The target is the cell division protein ZapA from Bacteroidota.

Target sequence: MNDETLTIRVNIADRYYPLTIKKLEEEKLRKVAKRINDKILQFKKIYAGKDGQDFLAMASLQYVTKLYELEAKQNISSFVEKVKEIDKELEDYLLKEQNVL

Starting antibody Fv, numbered sequentially along each chain: VH: QVQLQESGPGLVAPSQSLSITCTVSGFPLSGNSMNWVRQPPGKGLEWLGMIDDDGDPDYNSALKSRLSISKDNSKSQVFLKMNSLHTDDTARYYCARIEFGALGYWGQGTTVTVSS VL: DIVLTQSPASLSASVGETVTITCRASGNLYDALAWYQQKQGKSPQLLVYYAKYLKDGVPSRFSGSGSGTQYSLKINSLQPDDFGSYYCQHTDDTVTFGGGTKLEIK

In silico complex, binder last:
Amino acid sequence: MNDETLTIRVNIADRYYPLTIKKLEEEKLRKVAKRINDKILQFKKIYAGKDGQDFLAMASLQYVTKLYELEAKQNISSFVEKVKEIDKELEDYLLKEQNVL
Amino acid sequence: QVQLQESGPGLVAPSQSLSITCTVSGFPLSGNSMNWVRQPPGKGLEWLGMIDDDGDPDYNSALKSRLSISKDNSKSQVFLKMNSLHTDDTARYYCARIEFGALGYWGQGTTVTVSS
Amino acid sequence: DIVLTQSPASLSASVGETVTITCRASGNLYDALAWYQQKQGKSPQLLVYYAKYLKDGVPSRFSGSGSGTQYSLKINSLQPDDFGSYYCQHTDDTVTFGGGTKLEIK
């Protein structure tokens, strides 16, 4: 019963992904997909001239950066500070490409 | 800009087949998911199916045995075929493009009448 | 499959009024819901996606809200151009539409 699987179809970045998952994990996966799509929507409203692949790359960088911070939380270091700086520099770069003046 | 235009036969006899072409412009068909929706006169919207960027179709389960969706990326065309037509298949047929998980762009639609 | 039930099926209202149309789902949609407007004789047009975000060009007097199994479209200060039919749609899994709500001028 709890090891049952099902196939769901979720939309991420305007593409449907058929996923075979454990039934117990369905709610979590749908919430994760929603969170990714919300982030992509935020980027689409800010950055012109980018496509879904660009926004997925940006979202991946942001979420993996946050994961890195969480994994290294007990060992606060200059690397954590540098990763945050890189995230900000990436954001500034993307805004600069959007503003062709 | 983004445009979708359906072209179909207008009048088709029962038991025959329906073929509709959606021609798109203003975006590459590759990398986009396309949908077919129909609307019988005076009634609501019915999803027929879709084709993803990989060319894999998915269909409304109630109609799956009669439907075929395909595309030609180089011609910017999506195709709908429906077999074994009934008079109940009389409807306006639309193609639509997904944007933000929803149908953000629609064609004008083409009316198909199934009548002897 | 998820079933969407729209209410009301039809609605009469005057220019300047505020109306609310609802869409009830048979299961949790996780905000995978869209709203469309269809004027008589025209193609549907996307108004709202992911339950609450307006498509570019849609007036701010339209708003979507809700979560889980209950969603609403609100139209403030109705204009003559707002009369027509409105549909909700589940955008994940098997794509389904609500039965529609016809908004008529009083």
């Amino acid at each position: 019963m709890n090891d049952e699987t099902l196939t769901i179809r979720v939309n991420i970045a305007d593409r449907y992904y058929p996923l075979t998952i454990k039934k117990l994990e369905e709610e979590k996966l749908r919430k994760v997909a929603k969170r990714i799509n919300d982030k992509i929507l935020q980027f689409k409203k800010i950055y012109a001239g980018k496509d879904g692949q660009d926004f997925l790359a940006m979202a991946s960088l942001q979420y993996v950066t946050k994961l890195y911070e969480l994994e290294a939380k007990q060992n606060i270091s200059s690397f954590v500070e540098k990763v945050k700086e890189i995230d900000k520099e990436l954001e500034d770069y993307l805004l600069k490409e959007q503003n062709v003046l | 800009q983004v445009q979708l235009q359906e072209s179909g036969p207008g009048l088709v006899a029962p038991s025959q087949s329906l073929s509709i072409t959606c021609t798109v412009s203003g975006f590459p068909l590759s990398g986009n998911s396309m949908n077919w929706v129909r609307q019988p006169p005076g009634k609501g919207l019915e999803w027929l199916g879709m084709i993803d960027d990989d060319g894999d179709p998915d269909y409304n389960s109630a109609l799956k045995s009669r439907l075929s969706i395909s595309k030609d990326n180089s011609k910017s065309q999506v195709f709908l075929k429906m077999n074994s037509l009934h008079t109940d298949d009389t409807a306006r047929y639309y193609c639509a493009r997904i944007e933000f998980g929803a149908l953000g762009y629609w064609g004008q639609g083409t009316t198909v009448t199934v009548s002897s | 499959d998820i079933v969407l039930t729209q209410s009301p099926a039809s609605l009469s209202a005057s220019v300047g009024e505020t109306v609310t149309i609802t869409c009830r789902a048979s299961g949790n949609l996780y905000d995978a819901l869209a709203w469309y407007q269809q004027k008589q004789g025209k193609s549907p047009q996307l108004l709202v996606y992911y339950a609450k975000y307006l498509k570019d060009g849609v007036p701010s007097r339209f708003s979507g809200s809700g979560s889980g199994t209950q969603y609403s479209l609100k139209i403030n200060s109705l204009q003559p151009d707002d009369f027509g039919s409105y549909y909700c749609q589940h955008t994940d899994d098997t794509v389904t539409f609500g039965g529609g709500t016809k908004l008529e001028i009083k």

Every structure and outcome here is a computed prediction, not a laboratory measurement.

Trial 1 makes VH F100D in CDR-H3, and predicted affinity rises. The phenylalanine lies against target L41 and K44. Aspartate gives up that packing for a salt bridge with K44 and keeps the backbone hydrogen bond to target D14. The new charge pair apparently outweighs both the lost packing and the closeness of D14, which is also negative. F100D is carried forward.

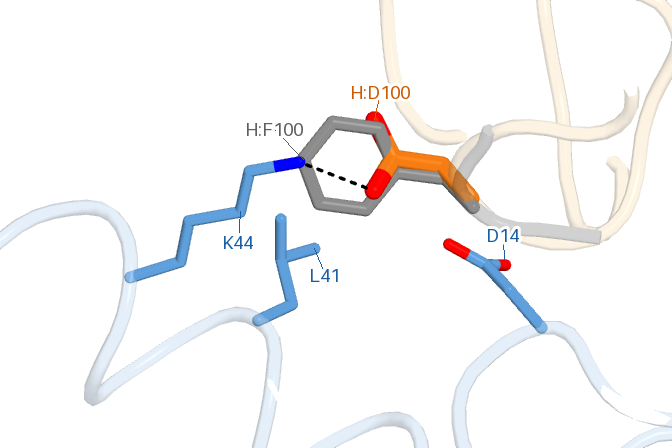
VH F100D, with the old side chain in gray, the new one in orange, and target D14, L41 and K44 in blue. These views use one predicted model apiece and draw its polar contacts as dashes; the text goes by what most predictions agree on, which may be fewer bonds.

Trial 2, VL Y50I in CDR-L2, gives much lower predicted affinity than the best design so far. The tyrosine rests against target N37 and hydrogen bonds to it. With isoleucine, the antibody can no longer be placed reliably on the target. A short, branched side chain with no hydroxyl probably cannot replace the tyrosine's reach or polarity.

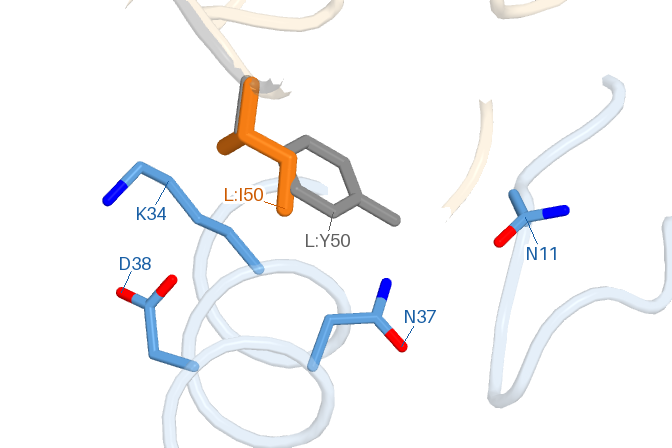
VL Y50I beside target N11, K34, N37 and D38.

Trial 3 combines VH D53R/I98Y with VL Y30Q/Y50F and is computed to be strongly unfavorable. In CDR-H2, D53R puts a positive charge where a salt bridge with target R15 had formed, while VL Y50F removes the hydroxyl available to target N37. VH I98, which touches target D14 and Y16, grows bulkier, and VL Y30 loses the ring that lies along target E27 and R30. No dependable binding arrangement emerges, and the loss cannot be assigned to any one mutation.

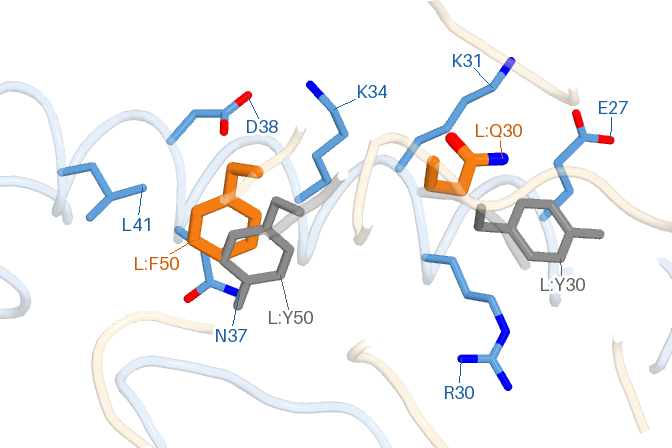
VL Y30Q/Y50F with target residues including E27, R30, K34 and N37.

In trial 4, VL Y49I/Y50H/Y53F/D93N, predicted affinity falls sharply. Framework Y49 and CDR-L2 Y50 and Y53 together cover target N37, D38 and L41 on a helix. In CDR-L3, D93 hydrogen bonds to the backbone of target R9 and forms a salt bridge with target R30. Changing three neighboring tyrosines may undermine the helix contact, but the variant's placement is too uncertain to confirm this.

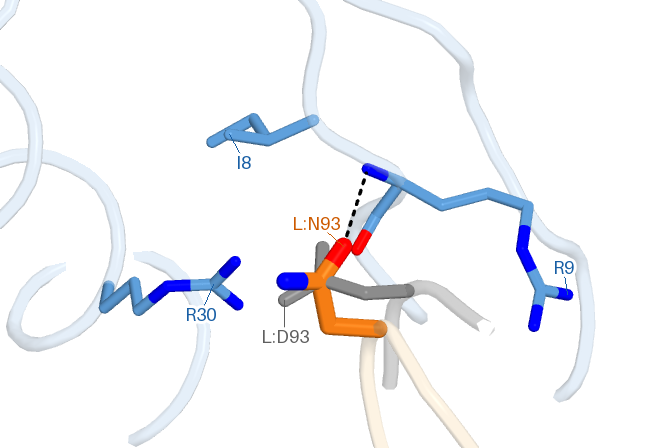
VL D93N with target I8, R9 and R30.

Trial 5 joins VH G101Q to VL T91D/D93N and leaves predicted affinity about the same. VH Q101 gains packing against target N11 but loses glycine's backbone hydrogen bond to target D14. In CDR-L3, D91 packs against target Y16 and hydrogen bonds to it, where threonine offered a backbone hydrogen bond. VL N93 still bonds to the backbone of target R9 but drops the R30 salt bridge, and VH I98 loses its packing. Gains and losses seem to cancel, and the mutations are not kept.

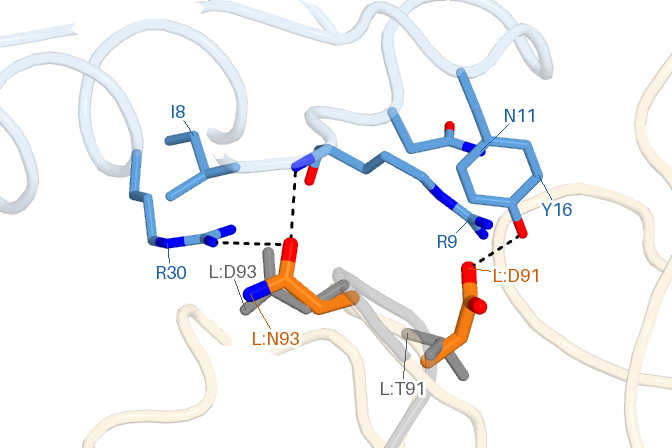
VL T91D/D93N among target I8, R9, N11, Y16 and R30.

Trial 6, VH M50E in CDR-H2, is expected to hurt binding. Methionine sits against target Y16, whereas glutamate instead contacts target R9 and forms a salt bridge with it. The likely lesson is that a new charge pair does not always pay for lost nonpolar contact with an aromatic ring. M50 stays.

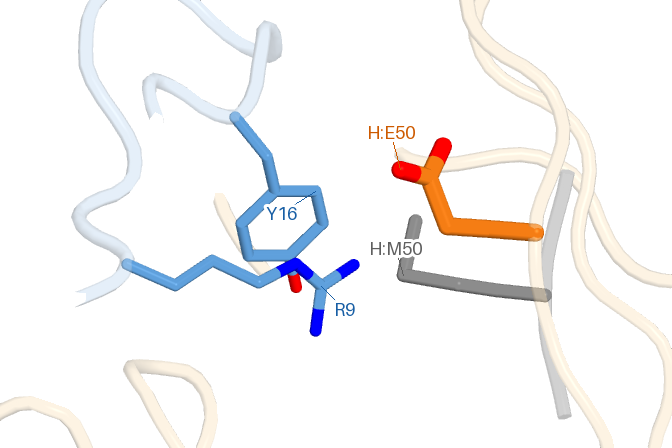
VH M50E with target R9 and Y16.

Trial 7 makes VL Y30P/Y50I/T91I and underperforms badly in silico. It removes the CDR-L1 ring lying on target E27 and R30, removes the tyrosine contacting target N37, and alters the residue whose backbone bonds to target Y16. The new contacts cannot be read with confidence. Y50I alone already causes a large predicted loss, so this says little about the other two mutations.

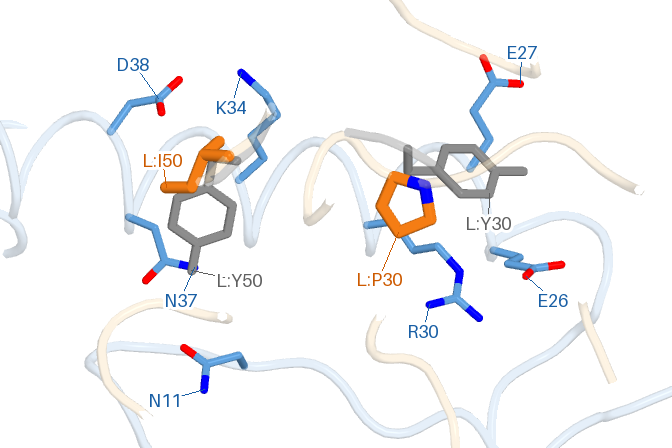
VL Y30P/Y50I laid onto the earlier design's pose, near target E27, R30, K34 and N37.

With VH S30T in CDR-H1, trial 8 is computed to be essentially neutral. Neither serine nor threonine makes lasting contact with the target, so the added methyl group presumably has nothing to act on. The mutation is not retained.

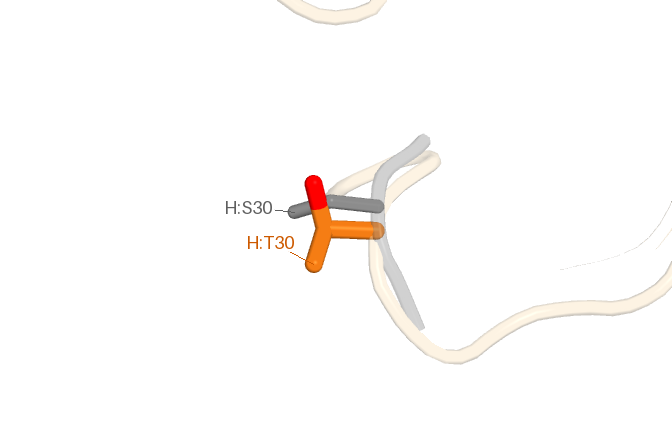
VH S30T, with no target residue close enough to be drawn.

Trial 9 makes VH D100Q, and predicted affinity is lower. Glutamine keeps the backbone hydrogen bond to target D14 and removes the like charge beside it, but loses the salt bridge with target K44. Aspartate has now outperformed both phenylalanine and glutamine in silico, which suggests that negative charge, more than polarity alone, matters here. D100 stays.

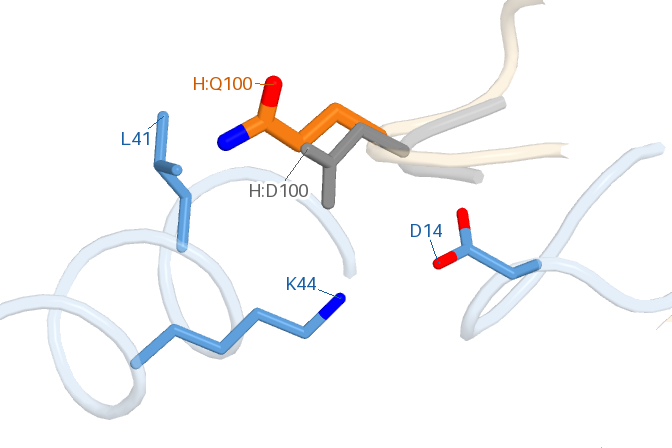
VH D100Q beside target D14, L41 and K44.

Trial 10, VL D92F in CDR-L3, is computed to be unfavorable. The aspartate touches target V10 and hydrogen bonds to the backbone of target N11. Phenylalanine's side chain cannot make such a bond and may be too large to fit beside this strand, although the variant gives no trustworthy complex in which to check.

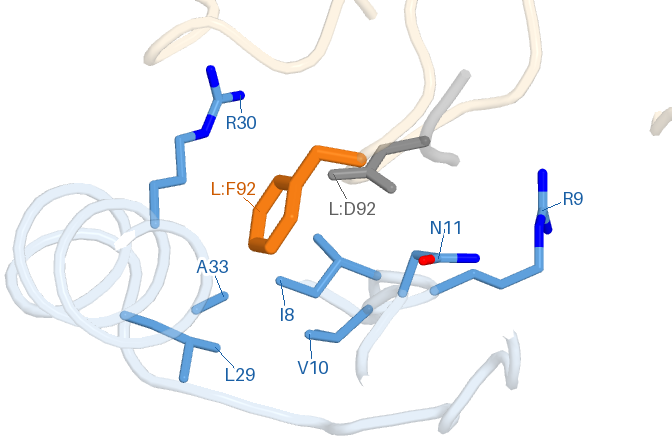
VL D92F with target residues including R9, V10, N11 and R30.

Trial 11 combines VH D58L with VL Y49F/D92P/D93N, and predicted affinity falls steeply. The mutations remove the charges that pair VH D58 with target R9 and VL D93 with target R30, and alter VL Y49 next to target L41. Proline at VL 92 also lacks aspartate's hydrogen bonding group and could distort the loop along the target strand. The binding geometry is left unresolved, and these effects cannot be separated.

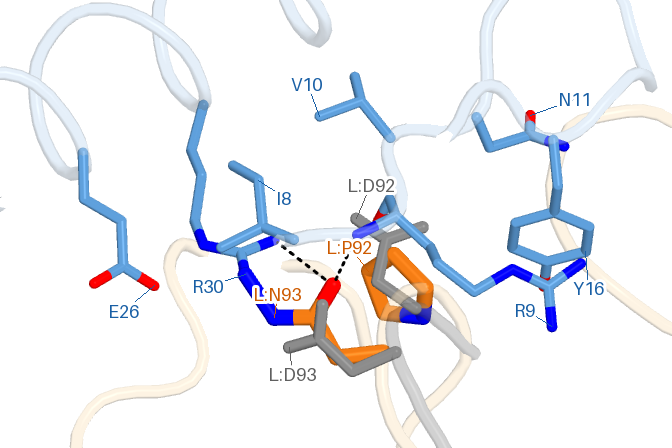
VL D92P/D93N near target R9, V10, N11 and R30.

Trial 12, VH G31D/I98T with VL A32V, underperforms in silico. Of the original residues, only VH I98 has substantial contacts, with target D14 and Y16. VH G31 just grazes target R15, and VL A32 has no consistent partner. Making I98 smaller and more polar is a plausible cause, but it is not tested alone and the variant's position on the target is uncertain.

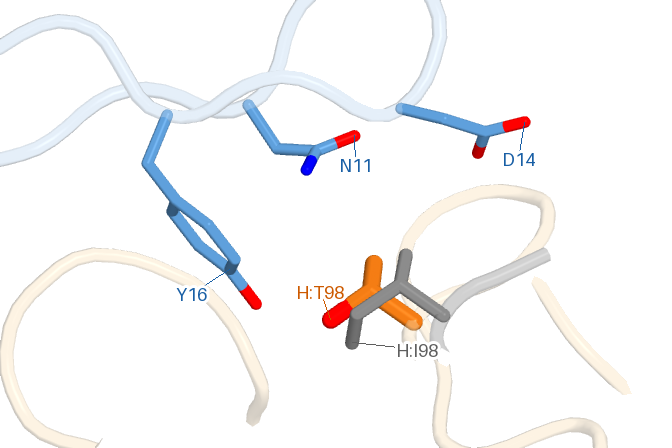
VH I98T with target N11, D14 and Y16.

In trial 13, VH D58S in CDR-H2, predicted affinity hardly moves. Aspartate packs against target R9 and forms a salt bridge with it, while serine only brushes it. That salt bridge seems to add little, perhaps because water competes well for both charges. The best design so far still carries only VH F100D.

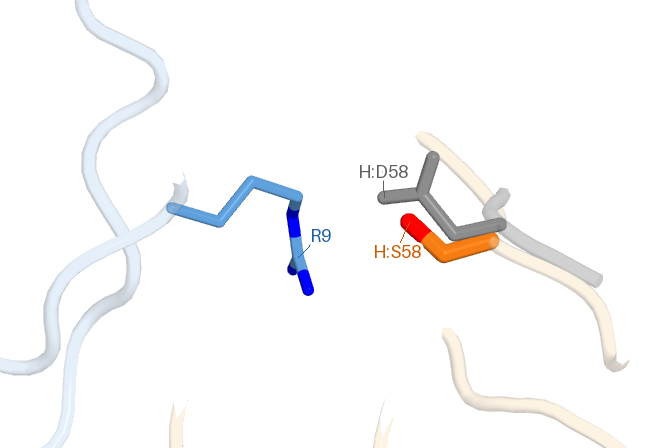
VH D58S beside target R9.

Trial 14 makes VH D58S/E99Q/G101Q and is expected to help binding. S58 again gives up the salt bridge with target R9. In CDR-H3, Q99 gives up one with target K44 and only skims K44 and D14. Q101 reaches target N11 and N37, hydrogen bonding to N37 while keeping the backbone bond to D14. VL Y30 and Y50 also gain packing on target K31 and K34, respectively, though VL D31 comes near the like charge of target D38.

Since D58S alone is neutral, the gain may come from filling space at VH 101 or reducing negative charge near target D14, but neither change is isolated. All three mutations are carried forward.

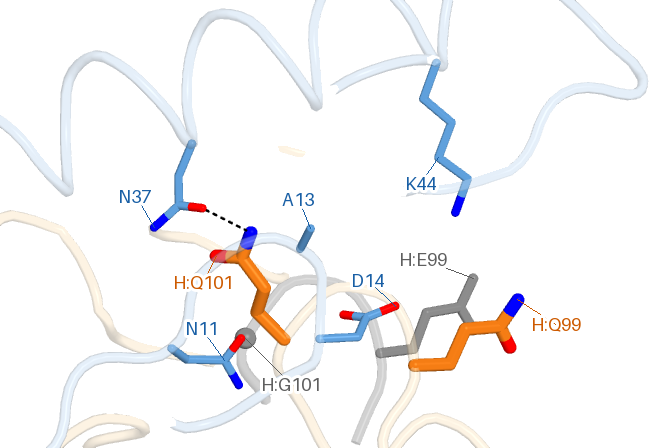
VH E99Q/G101Q among target N11, A13, D14, N37 and K44.

Trial 15 adds VH D53Q and VL Y53N/T91D/D93N, and it outperforms the best design so far in silico. VH Q53 trades a salt bridge with target R15 for packing on that residue and a hydrogen bond to the backbone of target Y16. VL N53 gives up tyrosine's contact with target L41 and hydrogen bonds to target K45. VL D91 replaces a backbone bond to target Y16 with packing and a side-chain hydrogen bond, and adds a salt bridge with target R9. VL N93 stays bonded to the R9 backbone, touches target I8, and holds target R30 by a hydrogen bond instead of a salt bridge.

Elsewhere, VH S33 and D52 come against target Y16 and VH M50 against R9, while VH I98 loses contact with target D14 and VH Q101 loses its bonds to D14 and N37. VL T91D/D93N was also part of the neutral trial 5, where D91 formed no salt bridge, so the removal of VH D58 may have freed R9 for a new partner. No single mutation can be credited, and all four are kept.

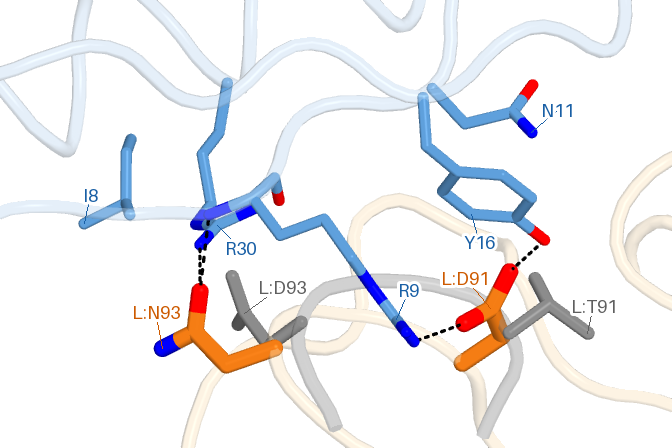
VL T91D/D93N with target I8, R9, N11, Y16 and R30.

The best design overall is that of trial 15, carrying VH D53Q/D58S/E99Q/F100D/G101Q and VL Y53N/T91D/D93N. Its predicted affinity is far higher than that of the starting design, and its interface is modelled with confidence.

Final sequence: VH: QVQLQESGPGLVAPSQSLSITCTVSGFPLSGNSMNWVRQPPGKGLEWLGMIDQDGDPSYNSALKSRLSISKDNSKSQVFLKMNSLHTDDTARYYCARIQDQALGYWGQGTTVTVSS VL: DIVLTQSPASLSASVGETVTITCRASGNLYDALAWYQQKQGKSPQLLVYYAKNLKDGVPSRFSGSGSGTQYSLKINSLQPDDFGSYYCQHDDNTVTFGGGTKLEIK

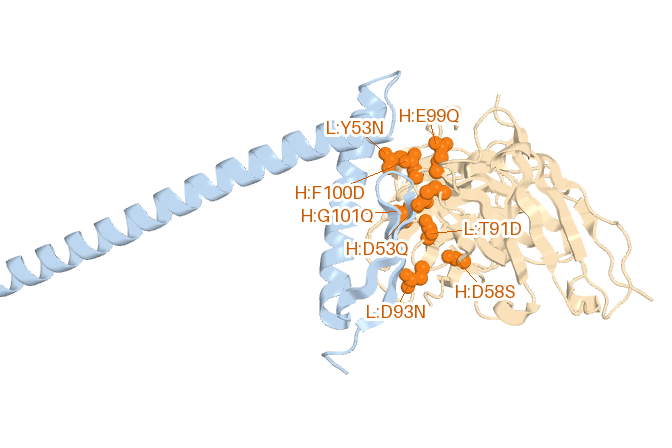
The whole final complex, with the target in pale blue, the binder in pale orange, and side chains that differ from the start as orange spheres.

The predictions favor a binder that covers both the target's strands and its helix. Around target Y16, they favor nonpolar side chains at VH 50 and 98. Along target I8 to N11, they favor small polar residues at VL 91 to 93, with D91 linking target R9 and Y16. On the helix, the best design keeps tyrosines at VL 30, against target R30, K31 and K34, and at VL 49 and 50, against target L41. Of these tyrosines, only Y50 is tested alone.

Negative charge is favored at particular places, most clearly at VH 100, opposite target K44. The final model also pairs VH D54 with target R15 and VL D31 with target K34. Other acidic residues can give way to neutral polar ones, as at VH 58 and, in combination, at VH 53, VH 99 and VL 93. Glutamine at VH 101 and asparagine at VL 53 are likewise supported only in combination. The predictions argue against isoleucine at VL 50, a bulky aromatic at VL 92, removing the charge at VH 100, and trading the packing of VH M50 for a salt bridge.